A phenylalanine stands out on the surface of this target, carried on a loop where an oily ring would not be expected to sit comfortably in water. The target is a glutathione peroxidase from Gammaproteobacteria, one of a family of enzymes that reduce peroxides. Around the phenylalanine lies a mixed neighborhood: a tryptophan and a second phenylalanine add more aromatic surface, a serine and several exposed backbone groups offer hydrogen bonds, and lysines and aspartates supply charge of both signs.

The target chain reads: MYKLFFTLLLGTAMFLASTANAACPPFLNHSYRTLHATTEVNLCDAYAGQALLVINTASHCGFSPQFKQLEALYQRYKDRGLAVVGFSSNDFKQENPNEKVSAEICYINYGVTFTMLAPTSIKGPEANPTFTALAALSESPAWNFNKYLVSADGKRVQHFGSFITPDDAVIVEAIERELVGLKNKPR

The binder is a 63-residue miniprotein built mainly from two helices, and it starts as: QPFDFPEELRQLIDFIKEFIRAVRSGLLSPGRTRQAEEVLMQEIKTFFERLGEHIKDIFRKRR

Co-folded model of the target and the binder:
């Protein structure tokens, strides 16, 4: 009689451990300070279960008008399970050292409403752990405004270079493909 | 921001390679290709402006 109880307890513990390991990919389980603020964001806490578009950015880049296009993409898809997060960086020498100025450019001038993170390294041995993993799963960013579409389960990463704008059919179609899976996912 | 010529040159070369890949992929329409060329030319111009300022700073510091 007590052998049956021991078998049930071991079985229950194994099932609980299995469900805990499937919550979010490790490369998103990191906390970053938000741009021009003291608040931190953990990407798993914020975005688990959503398709996530990750962009490395700089405020003074020739591609900075893509902020407006990224905002349009976010507004189009946010209610269908797309999240967007910007990783500001000075790795390409085009970010402002004053985060207030960077925040004014993206939040006020371009009207960004998705989360922007405080500057970190996104390339090379000092890269933050999220971009270290994105580079290993696809490729390292060659310039500002590289885009990484992460599937809702975190298992697929698709990279788009700087010259593929947020309104290009290739990125819109990739987003639609990831969101179809979410619409069909059983509750 | 200090100018690190070897690193900034490498970054510019990688950016030019990204442009060539985008054109060869067929993902850019002729109009988008022209827009991409304009941004590429601006970033090349910015690189040489930064290089020029760096050279001027070297000469100022030696005086």
């Amino acid at each position: 009689m007590y052998k049956l109880f021991f078998t049930l307890l071991l079985g229950t513990a194994m099932f609980l451990a299995s469900t805990a390991n499937a919550a979010c990919p490790p490369f998103l389980n990191h906390s970053y300070r938000t741009l021009h603020a003291t608040t931190e964001v953990n990407l798993c806490d914020a975005y688990a279960g959503q398709a996530l578009l990750v962009i490395n950015t700089a405020s003074h880049c020739g591609f900075s008008p893509q902020f407006k296009q990224l905002e349009a993409l976010y507004q189009r898809y946010k209610d269908r399970g797309l999240a967007v997060v910007g990783f500001s960086s000075n790795d390409f020498k085009q970010e402002n050292p004053n985060e207030k100025v960077s925040a004014e450019i993206c939040y006020i001038n371009y009207g960004v409403t998705f989360t922007m993170l405080a500057p970190t390294s996104i390339k090379g041995p000092e890269a933050n752990p999220t971009f270290t993993a994105l580079a290993a799963l696809s490729e390292s960013p060659a310039w500002n405004f590289n885009k990484y579409l992460v599937s809702a389960d975190g298992k697929r990463v698709q990279h788009f270079g700087s010259f593929i704008t947020p309104d290009d059919a290739v990125i819109v179609e990739a987003i639609e493909r990831e969101l179809v899976g979410l619409k069909n996912k059983p509750r | 921001q200090p100018f690190d010529f070897p690193e900034e040159l490498r970054q510019l070369i990688d950016f030019i390679k990204e442009f060539i890949r985008a054109v060869r992929s067929g993902l850019l329409s002729p109009g988008r290709t022209r827009q991409a060329e304009e941004v590429l030319m601006q970033e090349i111009k910015t690189f040489f402006e930064r290089l020029g300022e760096h050279i001027k700073d070297i000469f100022r510091k030696r005086r």

Nothing here is measured: the structures are computed, and the effect of each swap is inferred from how favorably a structure prediction model rates the interface.

The distinctive residue is the target's Phe163. In the starting model, the binder's first helix lays Phe15, Glu18, Phe19 and Ala22 against it, and the second helix adds Ala36. Phe15 also touches the target's Phe63 and Trp143. Around this center, the binder's Gln11 and Glu43 reach for target backbone, while Arg32 pairs with the acidic Asp167 and Asp168. Each variant below changes one or two binder residues and is compared with the running best, which at first is this starting design.

The thing to know about p.Ala36Val is that it is predicted to weaken the interaction with the target severely. Ala36 sits on helix 2, its small methyl group resting on the target's Phe163. The model cannot place the valine with any confidence, so its new contacts are unknown. A likely reason for the loss is size, since valine is bulkier than alanine in a spot already filled by an aromatic ring. The running best stays as it is.

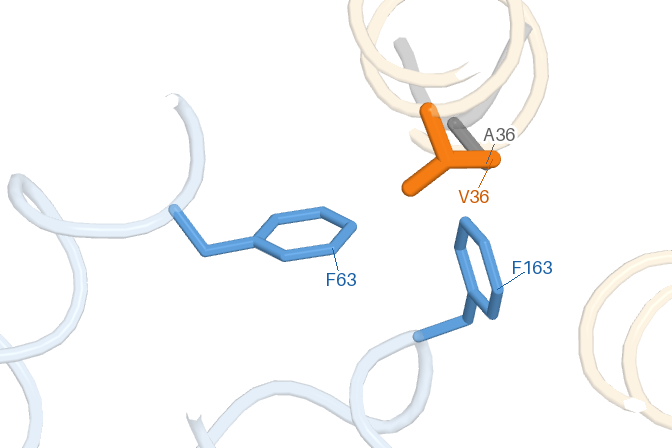
Close-up of p.Ala36Val, with the old side chain gray, the new one orange, and the target's Phe63 and Phe163 blue. These views use one predicted model apiece and draw its polar contacts as dashes; the text follows the consensus of the predictions, so the two can differ.

Change: p.Gln11Tyr. Predicted effect on the binder's hold on the target: much looser. Gln11, on helix 1, hydrogen-bonds to the backbone of the target's Asp91 and lies against Phe92 and Trp143. Tyrosine keeps both aromatic neighbors and adds Lys123, but the bond to Asp91 disappears. That lost polar contact may matter more than the extra surface, though the contacts alone do not prove it. The swap is dropped.

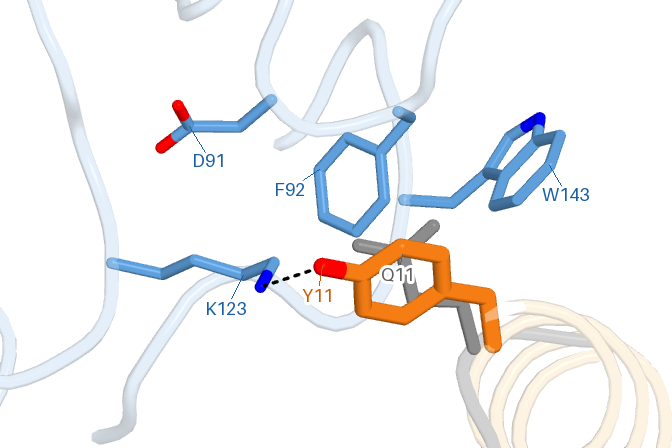
Close-up of p.Gln11Tyr beside the target's Asp91, Phe92, Lys123 and Trp143.

With p.Glu18Arg, the binder is predicted to underperform the running best in binding the target, and by a wide margin. Glu18 is one of the busiest residues on helix 1. It hydrogen-bonds to the target's Asn146 and to both the side chain and backbone of Ser162, and it also touches Ala142, Gly161 and Phe163. Arginine has no reliable position in the model. It reverses the charge and is longer, so it probably cannot take over the glutamate's bonds. Glu18 remains.

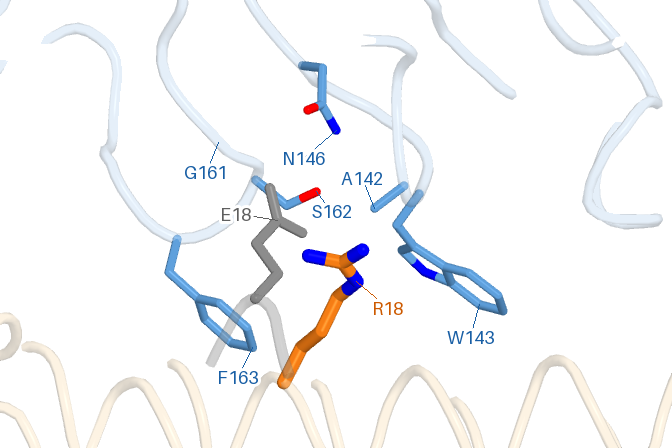
Close-up of p.Glu18Arg among the target's Ala142, Trp143, Asn146, Gly161, Ser162 and Phe163.

The thing to know about p.Gln1Tyr + p.Asp14Tyr is that together they are predicted to weaken the interaction with the target greatly. Gln1, in the loop before helix 1, hydrogen-bonds to the target's Asn90; Asp14, on helix 1, only grazes Lys123 and Ala142. Neither tyrosine settles into a dependable position. Losing the Asn90 bond could contribute, but the two swaps arrive together and the damage cannot be assigned to either. Neither is kept.

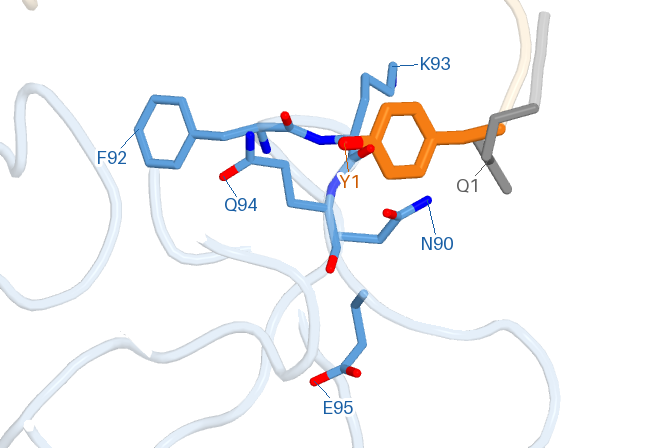
Close-up of p.Gln1Tyr, laid onto the earlier design's pose, near the target's Asn90, Phe92, Lys93, Gln94 and Glu95.

Change: p.Leu12Phe + p.Glu18Met. Predicted effect on the binder's hold on the target: much looser. Leu12, on helix 1, makes only slight contact with the target's Trp143, and the phenylalanine makes no lasting contact at all. Met18 still touches Ala142, Ser162 and Phe163, and gains Phe63 and Trp143, but the hydrogen bonds to Asn146 and Ser162 are gone. The whole binder also shifts, costing Arg32 its bonds to Thr165 and Asp167. Methionine's lack of charge fits the loss at Ser162, yet the pairing leaves the blame shared. Both swaps are discarded.

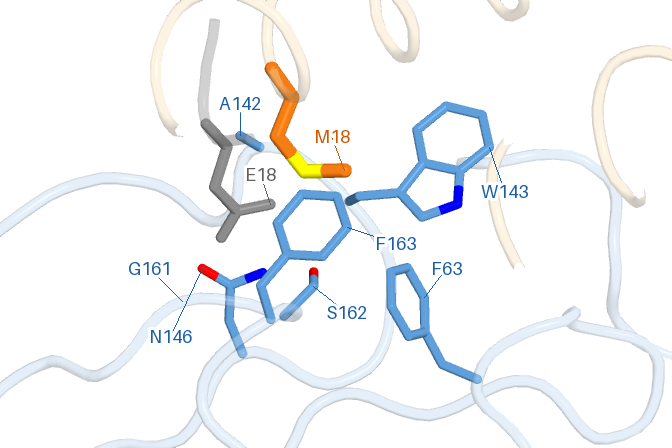
Close-up of p.Glu18Met with the target's Phe63, Ala142, Trp143, Asn146, Gly161, Ser162 and Phe163.

With p.Phe15Thr, the binder is predicted to fall far short of the running best in binding the target. Phe15 is the helix 1 residue that spans the aromatic cluster, touching Phe63, Trp143 and Phe163 of the target at once. The model has no firm position for the threonine. Being smaller and partly polar, it probably gives these rings too little oily surface to rest on. Phe15 stays.

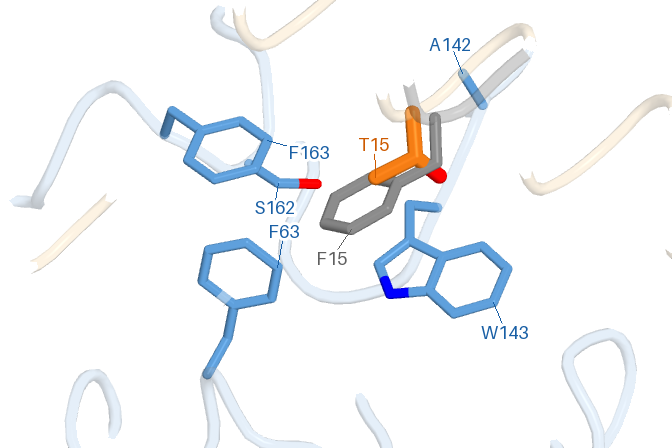
Close-up of p.Phe15Thr facing the target's Phe63, Ala142, Trp143, Ser162 and Phe163.

The thing to know about p.Gln11Val is that it, too, is predicted to weaken the interaction with the target heavily. This returns to the helix 1 residue that bonds to the backbone of Asp91 and lies against Phe92 and Trp143. Valine's placement is uncertain, but its side chain cannot form a hydrogen bond at all. As with tyrosine here, losing the glutamine's polar contact is a plausible cause. The running best is unchanged.

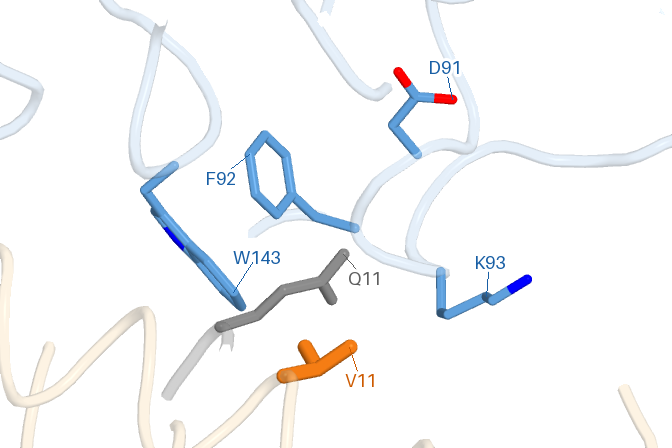
Close-up of p.Gln11Val near the target's Asp91, Phe92, Lys93 and Trp143.

Change: p.Leu12Ile. Predicted effect on the binder's hold on the target: tighter. Leucine and isoleucine are equally oily and equal in size, differing only in where the chain branches, and each just skims the target's Trp143. The contacts therefore do not explain the gain. Ile12 is carried forward, and the running best now includes it.

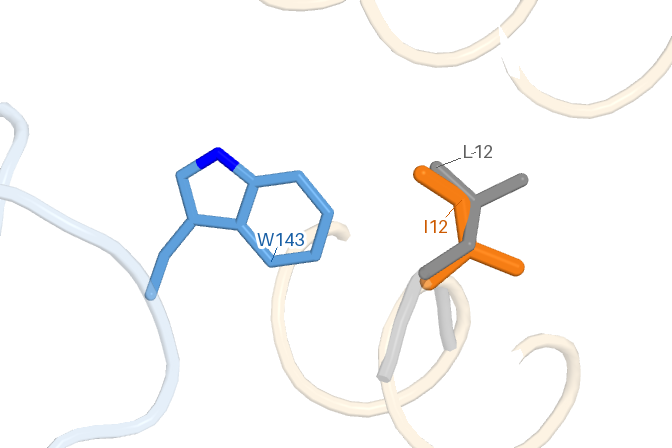
Close-up of p.Leu12Ile beside the target's Trp143.

With p.Glu43Ile, the binder is predicted to trail the running best in binding the target by a large margin. Glu43, on helix 2, hydrogen-bonds to the backbone of the target's Gly62 and to the side chain of Gln94, while lying against Trp143. Isoleucine is not placed with confidence. It is oily and cannot make either hydrogen bond, which probably accounts for much of the loss. Glu43 is retained.

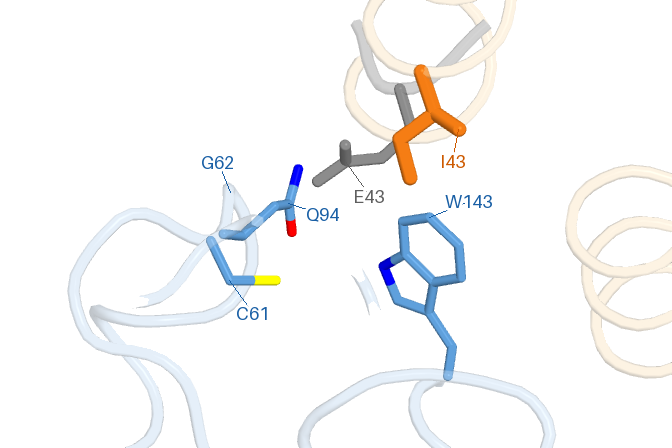
Close-up of p.Glu43Ile with the target's Cys61, Gly62, Gln94 and Trp143.

The thing to know about p.Glu18Lys is that it is predicted to weaken the interaction with the target by a large amount. The glutamate's bonds to the side chain and backbone of Ser162 vanish, as does its contact with Gly161 and Phe163. Lysine turns instead to Glu139, forming a salt bridge, and touches Ala142. Elsewhere Glu7 pairs with the target's Lys123, and Leu28 reaches Phe163. These gains do not appear to make up for the lost bonds at Ser162. The swap is not kept.

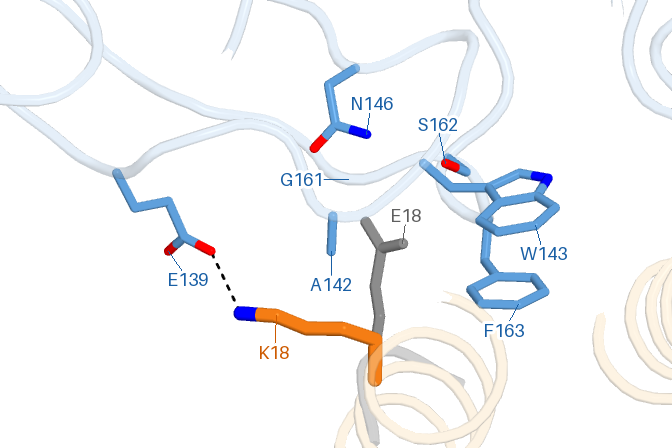
Close-up of p.Glu18Lys among the target's Glu139, Ala142, Trp143, Asn146, Gly161, Ser162 and Phe163.

Change: p.Pro2Glu. Predicted effect on the binder's hold on the target: neither tighter nor looser. Residue 2 lies in the leading loop, at the margin of the interface. Proline has only marginal contact with the target's Lys93, and so does glutamate, despite a charge opposite to the lysine's. An attraction that never becomes a close contact probably adds little. Pro2 stays in the running best.

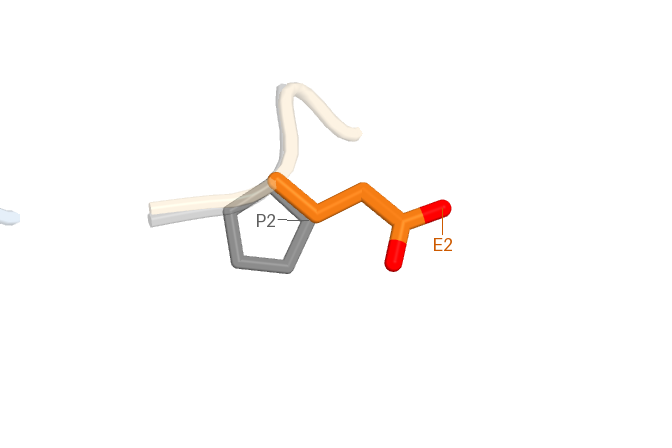
Close-up of p.Pro2Glu, with no target residue near enough to be drawn.

With p.Glu8Lys + p.Arg32Val, the binder is predicted to underperform the running best by a wide margin in binding the target. Glu8, on helix 1, lies near the target's Lys93; Arg32, on helix 2, hydrogen-bonds to Thr165 and forms a salt bridge with Asp167. Neither replacement has a trustworthy position. One swap sets a positive charge near another, and the other removes the positive partner of an aspartate. Either could hurt, and the variant does not separate them. Both are rejected.

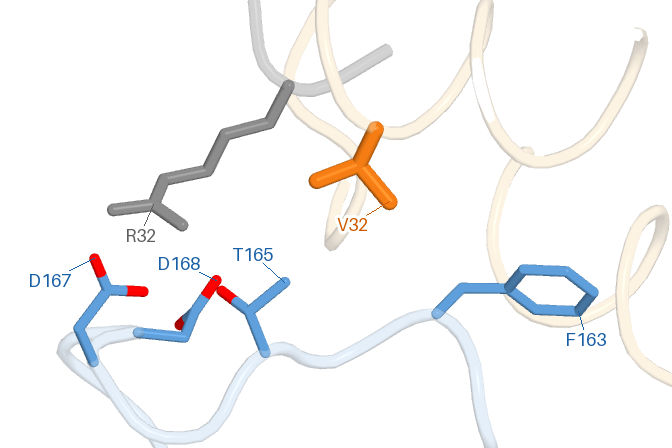
Close-up of p.Arg32Val near the target's Phe163, Thr165, Asp167 and Asp168.

The thing to know about p.Ala36Pro is that it is predicted to weaken the interaction with the target drastically. The residue is again the small one on helix 2 that rests on Phe163. The proline cannot be placed reliably. Proline is bulkier than alanine and also disrupts helices, so both the fit and the helix itself may suffer. Ala36 remains.

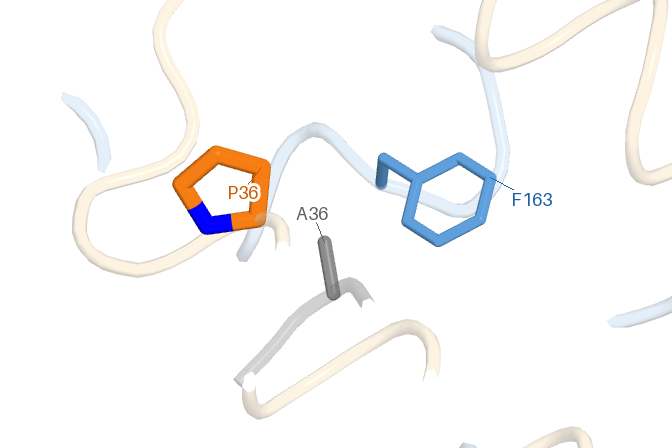
Close-up of p.Ala36Pro beside the target's Phe163.

Change: p.Glu43Pro. Predicted effect on the binder's hold on the target: looser, though not by the large margin seen with isoleucine. Proline keeps the contact with Trp143 but loses the hydrogen bonds to Gly62's backbone and to Gln94. At the far end of the site, Gln1 also lets go of Asn90. The missing glutamate bonds are the likeliest reason, as they were with isoleucine. The swap is left out.

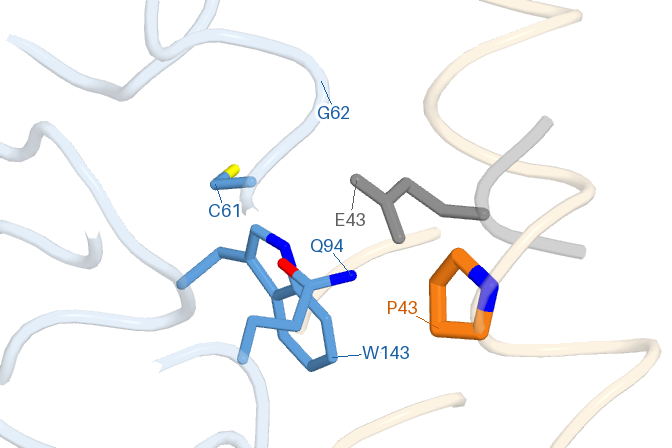
Close-up of p.Glu43Pro with the target's Cys61, Gly62, Gln94 and Trp143.

With p.Ala22Leu + p.Lys45Gly, the binder is predicted to outperform the running best in binding the target. Ala22, on helix 1, scarcely reaches Phe163, whereas leucine lies firmly against both Phe163 and Ile164. Residue 45, on helix 2, has no lasting contact with the target before or after. Leu40 now touches Phe163, and Glu43 gains a hydrogen bond to Trp143. The larger oily side chain at 22 is a reasonable explanation, but the glycine's share is untested. Both swaps are carried forward.

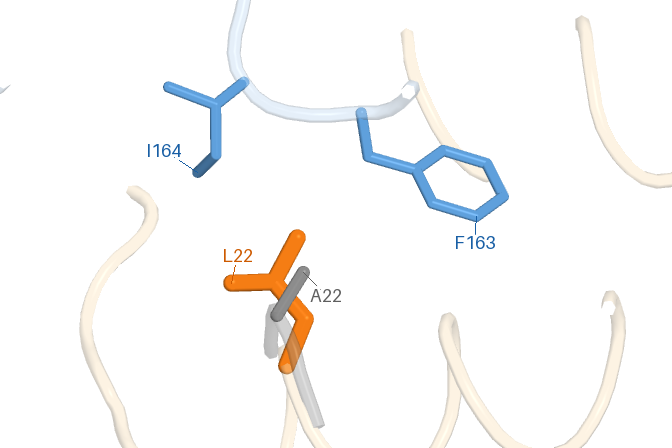
Close-up of p.Ala22Leu against the target's Phe163 and Ile164.

The thing to know about p.Phe15Leu is that it is predicted to strengthen the interaction with the target. Leucine touches the same three residues as the phenylalanine did: Phe63, Trp143 and Phe163. Gln11 now lies against Trp143 and Glu43 against Phe63, while three polar contacts go: Gln11 to Asp91's backbone, Arg21 to Glu139, and Glu43 to Trp143. Leucine is oily, as threonine is not, which suggests that this spot needs greasy surface rather than an aromatic ring. Why leucine should surpass phenylalanine is not clear from the contacts. Leu15 is carried forward.

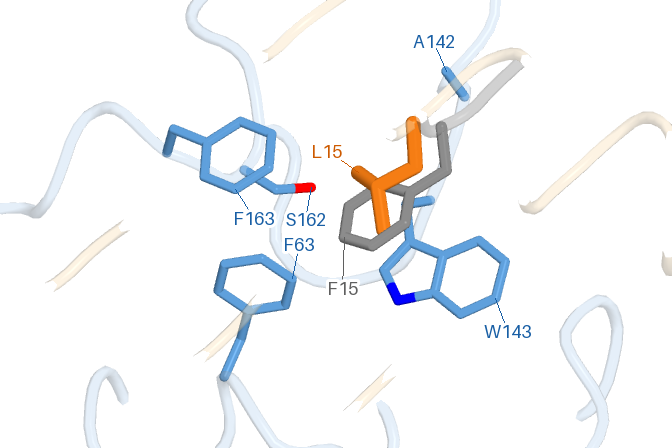
Close-up of p.Phe15Leu among the target's Phe63, Ala142, Trp143, Ser162 and Phe163.

This last variant is the overall best, combining p.Leu12Ile, p.Phe15Leu, p.Ala22Leu and p.Lys45Gly, and it is predicted to bind far better than the starting design: QPFDFPEELRQIIDLIKEFIRLVRSGLLSPGRTRQAEEVLMQEIGTFFERLGEHIKDIFRKRR

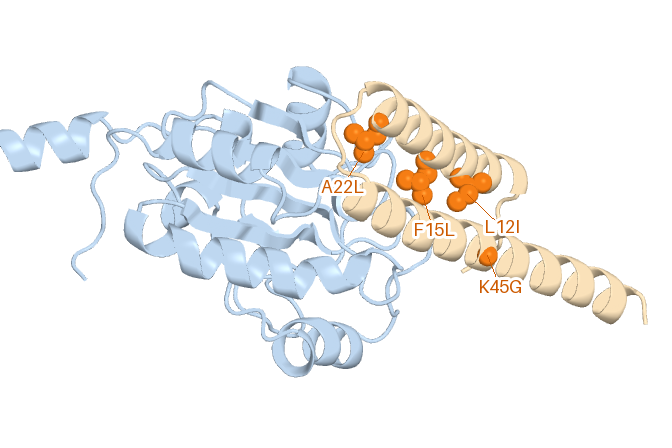
The whole modelled complex, target pale blue and binder pale orange, with the side chains that differ from the start shown as orange spheres.

What this target wants, as far as the predictions go, is an oily center framed by precise polar contacts. The center is Phe163, with Phe63 and Trp143 beside it. Position 15 favors a sizeable oily side chain, with leucine ahead of phenylalanine and threonine far behind. Position 22 appears to favor leucine over alanine, with the caveat that Lys45Gly came along. Position 36 favors alanine; both bulkier replacements fare badly. At position 12, isoleucine is preferred to leucine for reasons the contacts do not show.

The frame is more exacting. Position 18 calls for glutamate, which bonds to Ser162: arginine and lysine each fail alone, and methionine fails in company with another swap. Position 43 also favors glutamate, which holds Gly62's backbone and Gln94. Position 11 favors glutamine over tyrosine or valine, although the best design does without its bond to Asp91, so that bond cannot be the whole story. Arginine at 32 suits the acidic Asp167 and Asp168, but its loss was only modelled alongside a change at position 8.

The predictions therefore advise against trading the glutamates at 18 and 43 for oily side chains, putting positive charge at 18, crowding position 36, or placing proline within helix 2. They favor adding oily surface where it meets Phe163 and leaving the polar frame intact.